A binder for this site had to satisfy two kinds of chemistry at once. The target, an HTH hxlR-type domain-containing protein from Acetobacteraceae, presented a patch of aliphatic side chains on its helices, bordered by acidic and basic residues. Covering the patch meant excluding water from it without leaving the neighbouring charges short of partners. All structures and binding effects described here were inferred by computation, and none was observed experimentally.

The target sequence was: MDDCRRAPRRPHPSTVTCPIRETLDFLGSKWTVLIVIALSGQVRRFNELRREIPDISQRMLTQTLRDLERAGLVERTIHPTIPPRVDYRLSPLGISLLEPLARIVDWAARNGRTMHHAMLAFDAGARLPEFSAATPEPQDVPGRCPGRS

The starting design, a 67-residue minibinder, was: NPAIIRTIEKIEVYKNMYQEVVRQAEEDAGEDVSEEEKSYVHHDAKLLEFMIRLNSKKLEKLLKALQ

A model of the two together, with the target as the first chain:
């Protein structure tokens, strides 16, 4: 029914028309991958996740955890202690995602410097100083990626 | 066993990369480095920790299968 190669002929109550495309868009979110990896092999509380990803805002972490729970990738458990303890963990579906993610991370680890150097070379070639035979300075290139390495 | 050797080699590669990332973070601590650049170094460290943990579990399974 929901084959992404076919467009639906009439509206559905669901907003999902192509689950493969929707899944890829969801997994492409910056925080989704980091949170899934932070939960790999370990149950964590909200503040533990914030310590693992210190640049995430509280609002963004809350929203991303909600999205992951809604997608069935993360399970939230409320322990009736005093005060109540809330734990997050990967569901079995979330755990099954780790292998394909690891393949992407491995590729990035092996090829990330090559990609970065290519971006720097592209940005250097995109700068067209008026007097390129001379040493032009300074140059402002919008969107230039700052070098980390 | 070639699978065991490959897994050990992967772990060593990721450990070496992790050590380089930690060294970069230590150098950045005393510098005027943007928060975005510090975040990227931290994210790389977490991704490498994940890869080391994943391959260490794979190695444990491979060694256990020899017994």
């Amino acid at each position: 029914m929901d084959d992404c190669r076919r467009a639906p002929r009439r509206p559905h109550p669901s907003t999902v028309t192509c689950p493969i495309r929707e899944t890829l868009d969801f997994l492409g979110s910056k925080w989704t991958v980091l949170i899934v990896i932070a939960l790999s092999g370990q149950v964590r509380r909200f503040n533990e996740l914030r310590r693992e990803i210190p640049d995430i805002s509280q609002r963004m972490l809350t929203q991303t955890l909600r999205d992951l729970e809604r997608a069935g990738l993360v399970e939230r458990t409320i322990h009736p202690t005093i005060p109540p303890r809330v734990d997050y963990r990967l569901s079995p579906l979330g755990i099954s995602l780790l292998e394909p993610l690891a393949r992407i991370v491995d590729w990035a680890a092996r090829n990330g410097r090559t990609m970065h150097h290519a971006m720097l070379a592209f940005d250097a070639g995109a700068r067209l100083p008026e007097f390129s035979a001379a040493t032009p300075e300074p140059q402002d290139v919008p969107g230039r990626c700052p070098g980390r390495s | 066993n070639p699978a065991i050797i490959r897994t050990i080699e992967k772990i060593e590669v990721y450990k070496n990369m992790y050590q380089e990332v930690v060294r970069q973070a230590e150098e950045d601590a005393g510098e005027d480095v943007s928060e975005e650049e510090k975040s990227y170094v931290h994210h790389d460290a977490k991704l490498l920790e994940f890869m080391i943990r994943l391959n260490s579990k794979k190695l444990e399974k491979l060694l256990k299968a020899l017994q």

The binder's second helix made most of the initial contacts, with Tyr14 and Met17 contributing from the first. Each step modified the current lead, initially the starting design, and was compared with it. Throughout, mutated residues belong to the binder and their contact partners to the target.

The first step combined Val41 to Gln, Phe50 to His and Met51 to Phe. Val41 had no persistent contact, Phe50 rested against the target's Ile37, Ser40, Leu98 and Ala102, and Met51 lay on Ala102, Val105 and Asp106. Carrying these mutations, the modelled complex appeared far less stable than the current lead. No reliable binding geometry emerged. A polar imidazole on the hydrophobic patch and a rigid ring in place of methionine were both plausible causes.

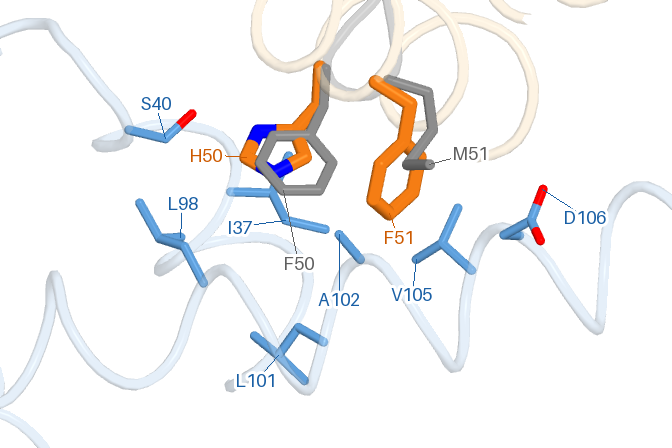
Phe50 to His and Met51 to Phe, overlaid on the earlier pose near target Ile37, Leu98, Ala102 and Val105, with old side chains gray, new ones orange and target residues blue. Each close-up shows one of several predicted models, with close polar atoms joined by dashes; the description keeps to bonds found in a majority of the models.

The second step introduced Gln24 to His, Ser39 to Arg and Tyr40 to Leu. Gln24 made no regular contact, Ser39 sat against Asp55 and hydrogen-bonded to it, and Tyr40 grazed Arg148. Adding these mutations was expected to weaken binding. Arg39 formed a salt bridge with Asp55, while His24 and Leu40 found no lasting partners. An exposed ion pair may have been a poor exchange for serine's compact hydrogen bond, although the mutations were not separated.

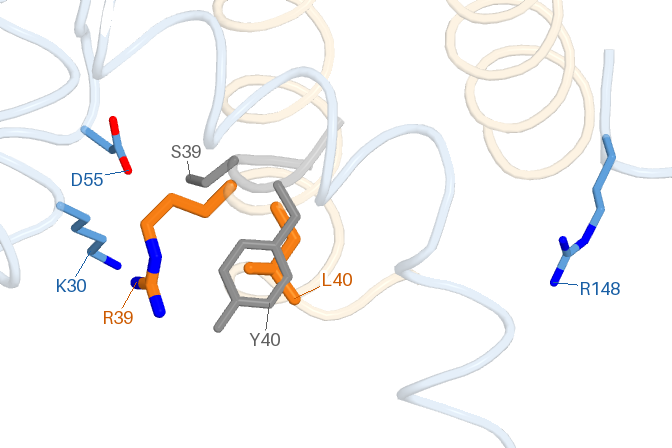
Ser39 to Arg and Tyr40 to Leu, with target Lys30, Asp55 and Arg148.

Next came His43 to Met, Asp44 to Lys and Leu47 to Met. His43 lay against Trp31, Leu34 and Asp55, hydrogen-bonding to the aspartate; Asp44 had no settled partner, and Leu47 touched Val105. The variant showed a loss of predicted affinity. In a shifted pose, Met43 retained only Leu34, Lys44 hydrogen-bonded to the backbone of Ala109, and Met47 reached Ile37 as well as Val105. Other contacts appeared, but Ser39 no longer nestled against Asp55. The gains may not have repaid the cost of ordering flexible side chains and loosening contact with that aspartate.

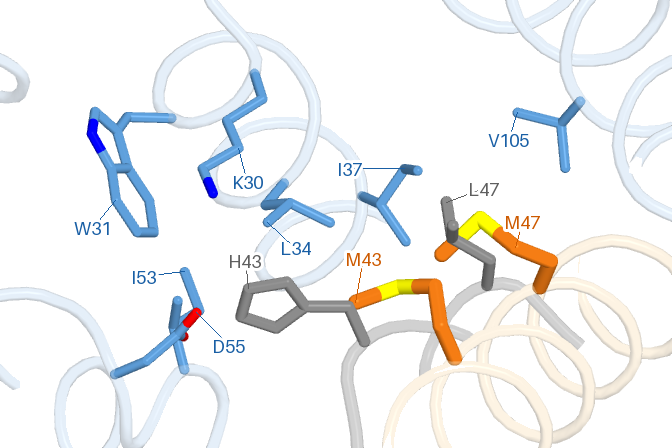
His43 to Met and Leu47 to Met, with target Trp31, Leu34, Ile37, Asp55 and Val105.

The fourth step made Tyr14 to Thr, Leu47 to Met and Arg53 to Ser. Tyr14 hydrogen-bonded to Asp106 and Arg53 to the target's Ser40, while Leu47 rested on Val105. After these mutations, the binder was predicted to hold the target more loosely than the current lead did. Both hydrogen bonds disappeared, presumably because the replacements were too short. The pose moved, Met47 met Leu34 and Val105, and the binder's Lys10 paired with Asp106, but these contacts apparently did not compensate.

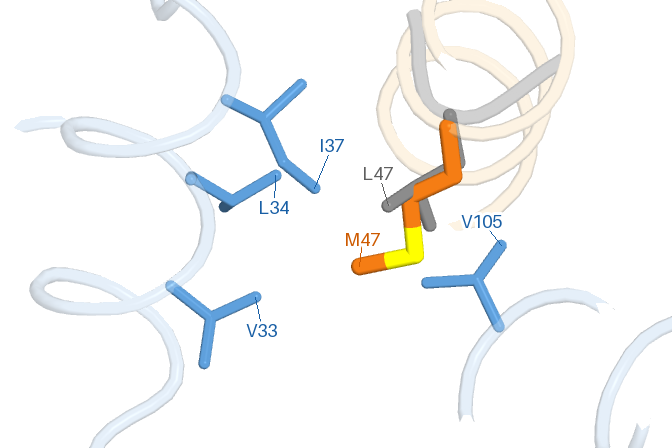
Leu47 to Met, with target Val33, Leu34, Ile37 and Val105.

The fifth step joined His43 to Phe, Leu47 to Tyr and Phe50 to Leu. The original residues formed a stripe along the helix, with His43 at Trp31, Leu34 and Asp55, Leu47 at Val105, and Phe50 at Ile37, Ser40, Leu98 and Ala102. Against the current lead, the variant's computed binding was judged far worse. It could not be placed on the target with confidence. Adding bulk at 43 and 47 while removing it at 50 may have spoiled the fit between the surfaces.

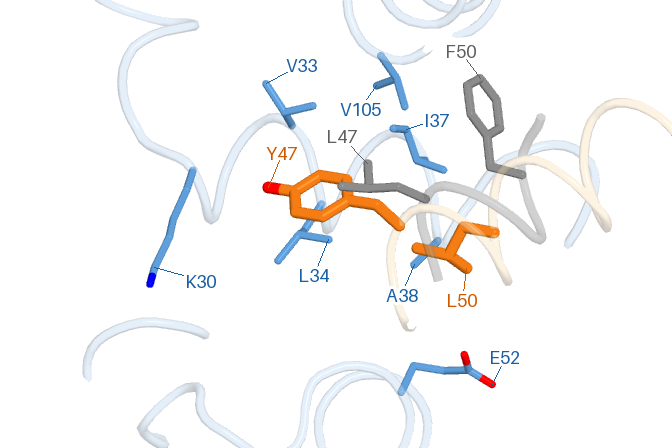
Phe50 to Leu and Leu47 to Tyr, with target Leu34, Ile37, Glu52 and Val105.

The sixth step comprised Val13 to Glu, His43 to Val and Met51 to Leu. Val13 had no consistent contact, His43 touched Trp31, Leu34 and Asp55, and Met51 covered Ala102, Val105 and Asp106. With these mutations, the modelled complex appeared more stable than the current lead, and all three were carried forward. Glu13 formed a salt bridge with Arg110, Val43 touched only Leu34, and Leu51 kept methionine's partners. As the pose shifted, Ser39 gained a hydrogen bond to the backbone of Asp55, His42 exchanged the backbone of Glu52 for that of Arg51, Tyr14 settled against Asp106, and Leu47 left Val105. Charge pairing and more compact side chains could both have helped; the histidine's hydrogen bond to Asp55 was evidently dispensable in this combination.

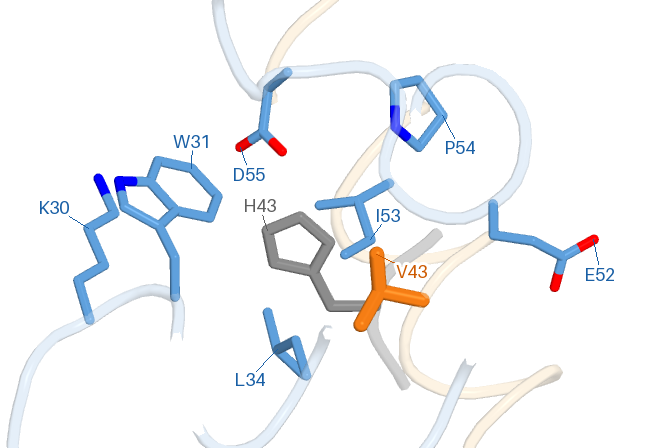
His43 to Val, with target Trp31, Leu34, Pro54 and Asp55.

The seventh step was Val41 to Thr, at a position with no sustained target contact. This mutation was expected to tighten binding, and the variant became the current lead. Thr41 also stayed clear of the target. Elsewhere, Leu47 regained Val105, and the binder's Glu36 approached the like-charged Asp55. The effect was presumably indirect, since no contact at position 41 explained it.

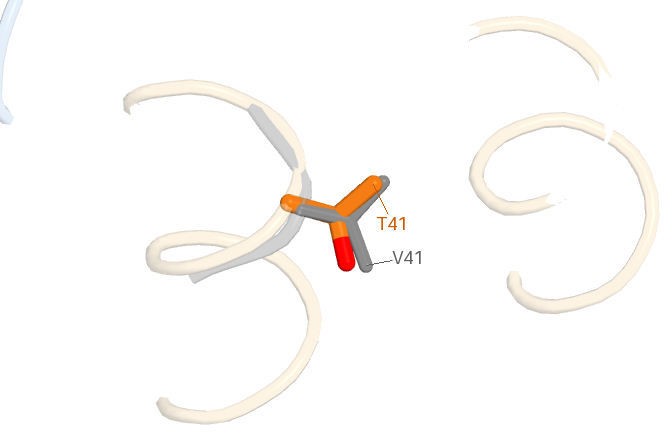
Val41 to Thr, with no target residue near enough to be drawn.

The eighth step combined Arg6 to Tyr, Tyr14 to Met and Leu51 to Phe. Arg6 lay near the like-charged Arg110, Tyr14 leaned on and hydrogen-bonded to Asp106, and Leu51 contacted Ala102, Val105 and Asp106. Predicted affinity fell sharply, and no trustworthy pose was obtained. Any relief of repulsion was probably outweighed by losing the tyrosine hydroxyl or crowding position 51. Phenylalanine there had also accompanied the large loss in the first step, though again among other mutations.

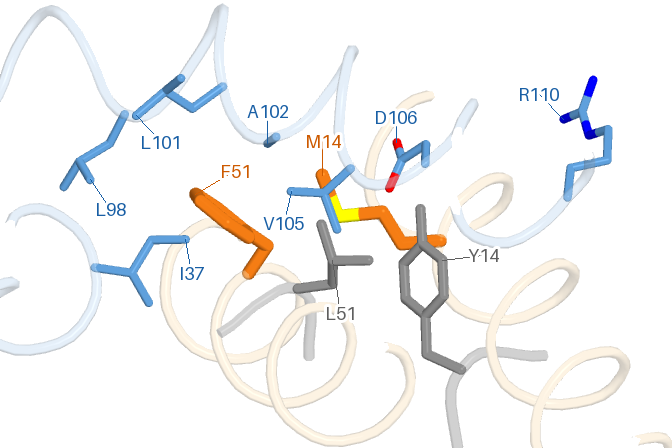
Leu51 to Phe and Tyr14 to Met, with target Ala102, Val105, Asp106 and Arg110.

The ninth step introduced Arg6 to Asp, Tyr40 to Arg and Leu48 to Tyr. Arg6 was close to Arg110, while Tyr40 and Leu48 only brushed Asp55 and Ala109, respectively. After these mutations, the modelled binder held the target far more loosely than the current lead did. Neither Asp6 nor Arg40 formed a lasting ion pair, and Tyr48 still only skimmed Ala109. Leu47, however, lost Leu34 and Val105, suggesting that peripheral changes had disturbed the central packing.

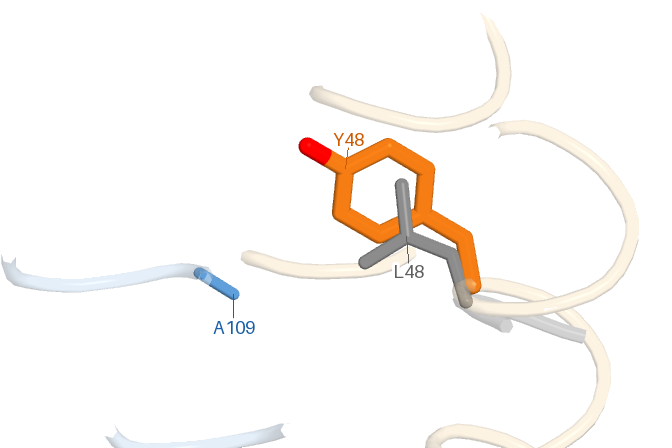
Leu48 to Tyr, with target Ala109.

The tenth step, Leu51 to Met, restored the original residue where leucine lay on Ala102, Val105 and Asp106. Its computed binding was judged far worse than that of the current lead. Methionine touched the same residues, so the contacts alone did not explain the difference. Leucine's branched, less flexible side chain may have filled the space better. This isolated reversion suggested that Leu51 had contributed to the gain in the sixth step.

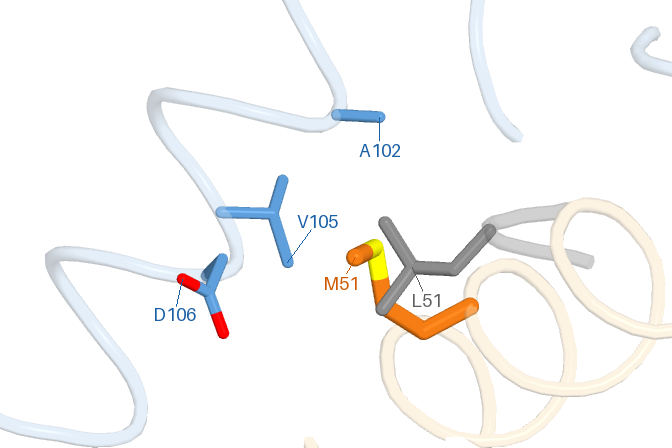
Leu51 to Met, with target Ala102, Val105 and Asp106.

The eleventh step was Met17 to Tyr, replacing a residue in marginal contact with Ala109 and Arg110. Carrying this mutation, the predicted complex appeared less stable than the current lead. Tyr17 made firmer contact with Ala109, which left the loss unexplained. An alanine may simply have offered too little surface to repay accommodating a large ring.

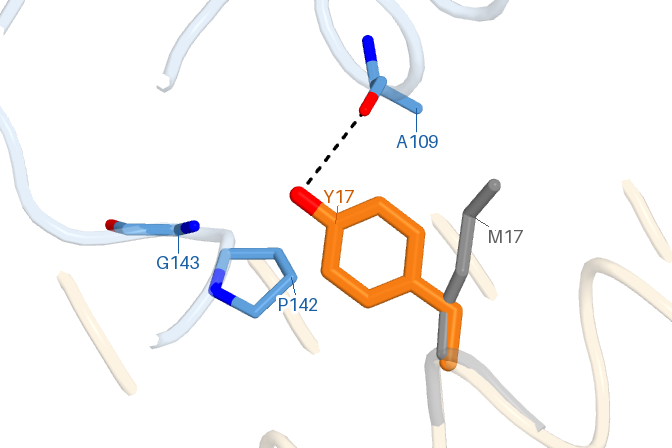
Met17 to Tyr, with the earlier binder overlaid on the new pose beside target Ala109, Pro142 and Gly143.

The twelfth step, Leu51 to Ile, changed the branching of the side chain facing Ala102, Val105 and Asp106. The mutation was expected to make binding weaker. Ile51 kept Ala102 and Val105 but lost Asp106, although Phe50 gained Val105 and His42 bonded to the backbone of Glu52. Branching closer to the backbone probably suited both this surface and the binder's helix less well.

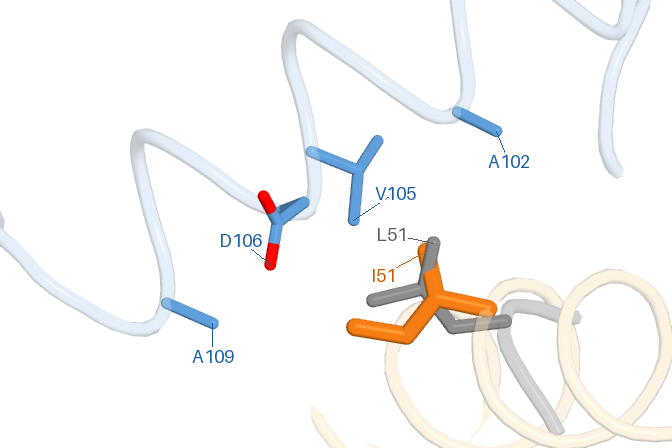
Leu51 to Ile, with target Ala102, Val105, Asp106 and Ala109.

The thirteenth step brought together Tyr40 to Arg, His42 to Leu and Phe50 to Trp. Tyr40 grazed Asp55, His42 lay on Pro54 and hydrogen-bonded to the backbone of Arg51, and Phe50 contacted Ile37, Ser40, Leu98 and Ala102. The result was a loss of predicted affinity. Trp50 extended to Leu101 and Val105 and hydrogen-bonded to Ser40, while Arg40 found no stable partner. Leu42 kept Pro54 but could not form histidine's hydrogen bond, Ser39 lost its bond to the Asp55 backbone, and Leu47 lost Val105. These losses may have outweighed the indole's broader coverage.

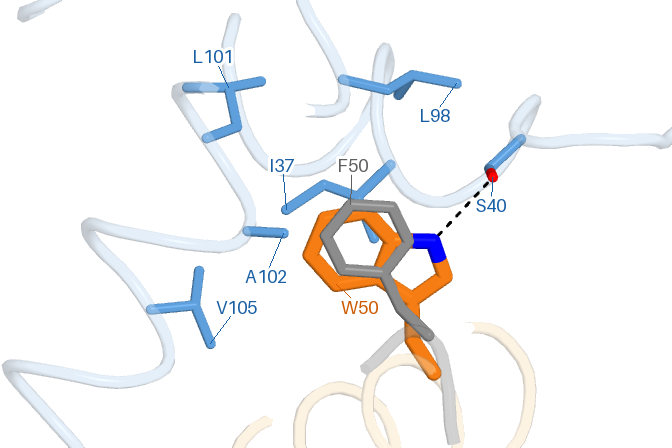
Phe50 to Trp, with target Ile37, Ser40, Leu98, Leu101, Ala102 and Val105.

The fourteenth step made Glu13 to Leu, Glu20 to Asp and Leu54 to Lys. Glu13 paired with Arg110, Glu20 lightly touched Arg113, and Leu54 rested on Leu98. After these mutations, the binder was predicted to hold the target far more loosely than the current lead did, and no dependable pose was found. Removing a salt bridge and placing a charge against a leucine were both likely liabilities, though their shares could not be distinguished.

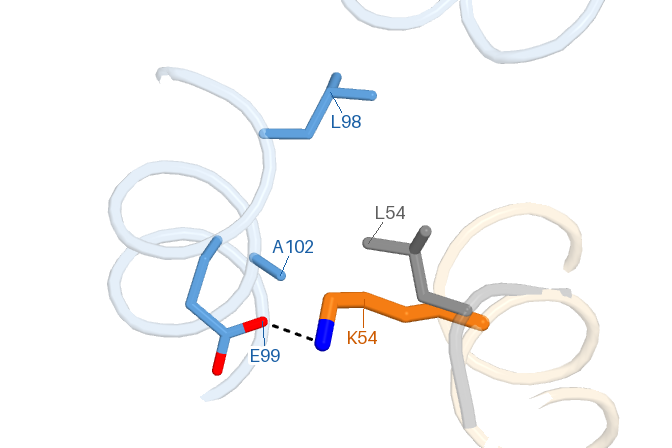
Leu54 to Lys, with target Leu98, Glu99 and Ala102.

The fifteenth step, Leu51 to Ala, shortened the side chain covering Ala102, Val105 and Asp106. Computed binding was judged far worse than that of the current lead, with no convincing placement on the target. A methyl group probably left this surface uncovered. Taken with methionine and isoleucine, the result implied a requirement for both volume and shape.

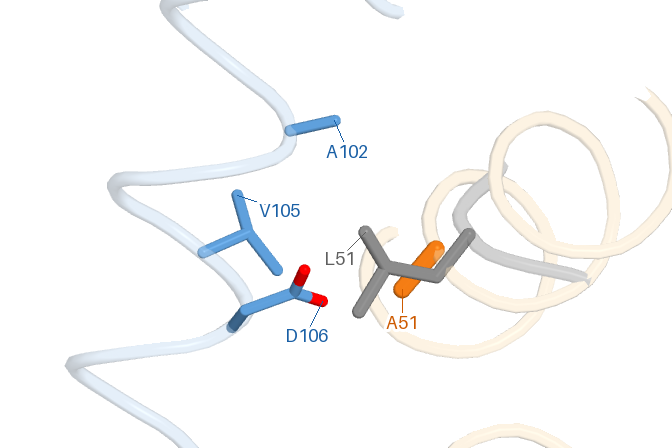
Leu51 to Ala, with target Ala102, Val105 and Asp106.

The sixteenth step was Lys46 to Arg, where lysine lay against Glu52 and formed a salt bridge with it. With this mutation, the modelled complex appeared about as stable as the current lead, which was retained. Arg46 preserved both interactions, suggesting that either long, positive side chain could serve.

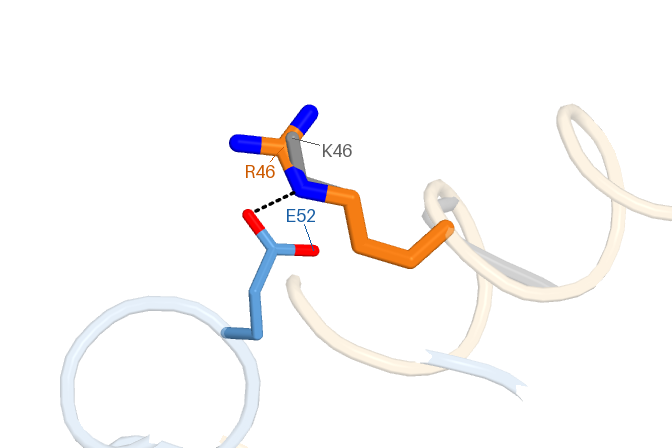
Lys46 to Arg, with target Glu52.

The best design was therefore that of the seventh step, carrying Val13 to Glu, Val41 to Thr, His43 to Val and Met51 to Leu. Its interface was modelled with confidence, and its predicted binding was far better than that of the starting design.

Its sequence was: NPAIIRTIEKIEEYKNMYQEVVRQAEEDAGEDVSEEEKSYTHVDAKLLEFLIRLNSKKLEKLLKALQ

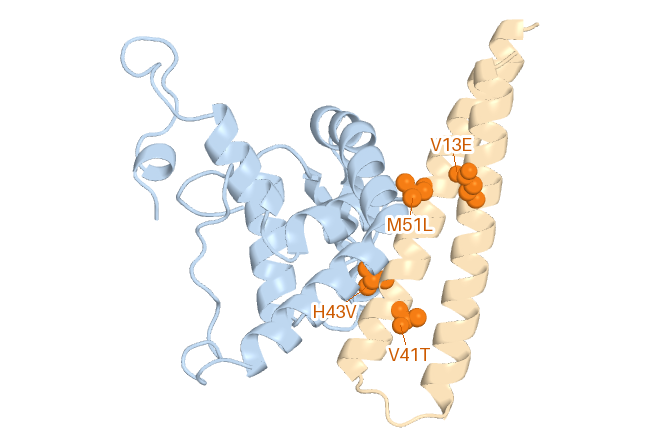
The whole final complex, with the target pale blue, the binder pale orange and side chains differing from the start shown as orange spheres.

Overall, the predictions favored a closely fitted hydrophobic stripe on the binder's second helix: Val43 on the target's Leu34, Leu47 on Leu34, Ile37 and Val105, Phe50 on Ile37, Ser40, Leu98 and Ala102, Leu51 on Ala102, Val105 and Asp106, and Leu54 on Leu98. The evidence was clearest at position 51, where leucine surpassed methionine, isoleucine and alanine in isolation. Away from the interface, threonine was preferred to valine at 41.

Around that stripe, the favored design matched polar groups to the target: an acid at 13 for Arg110, a tyrosine at 14 for Asp106, a small hydroxyl at 39 for Asp55, a histidine at 42 for the Arg51 backbone, a long cation at 46 for Glu52, and an arginine at 53 for Ser40. Most of these preferences rested on combined mutations and remained tentative. The predictions argued against polar or charged groups on the hydrophobic patch, aromatic rings at 17, 43, 47 and 51, and added contacts that came at the expense of existing packing or hydrogen bonds.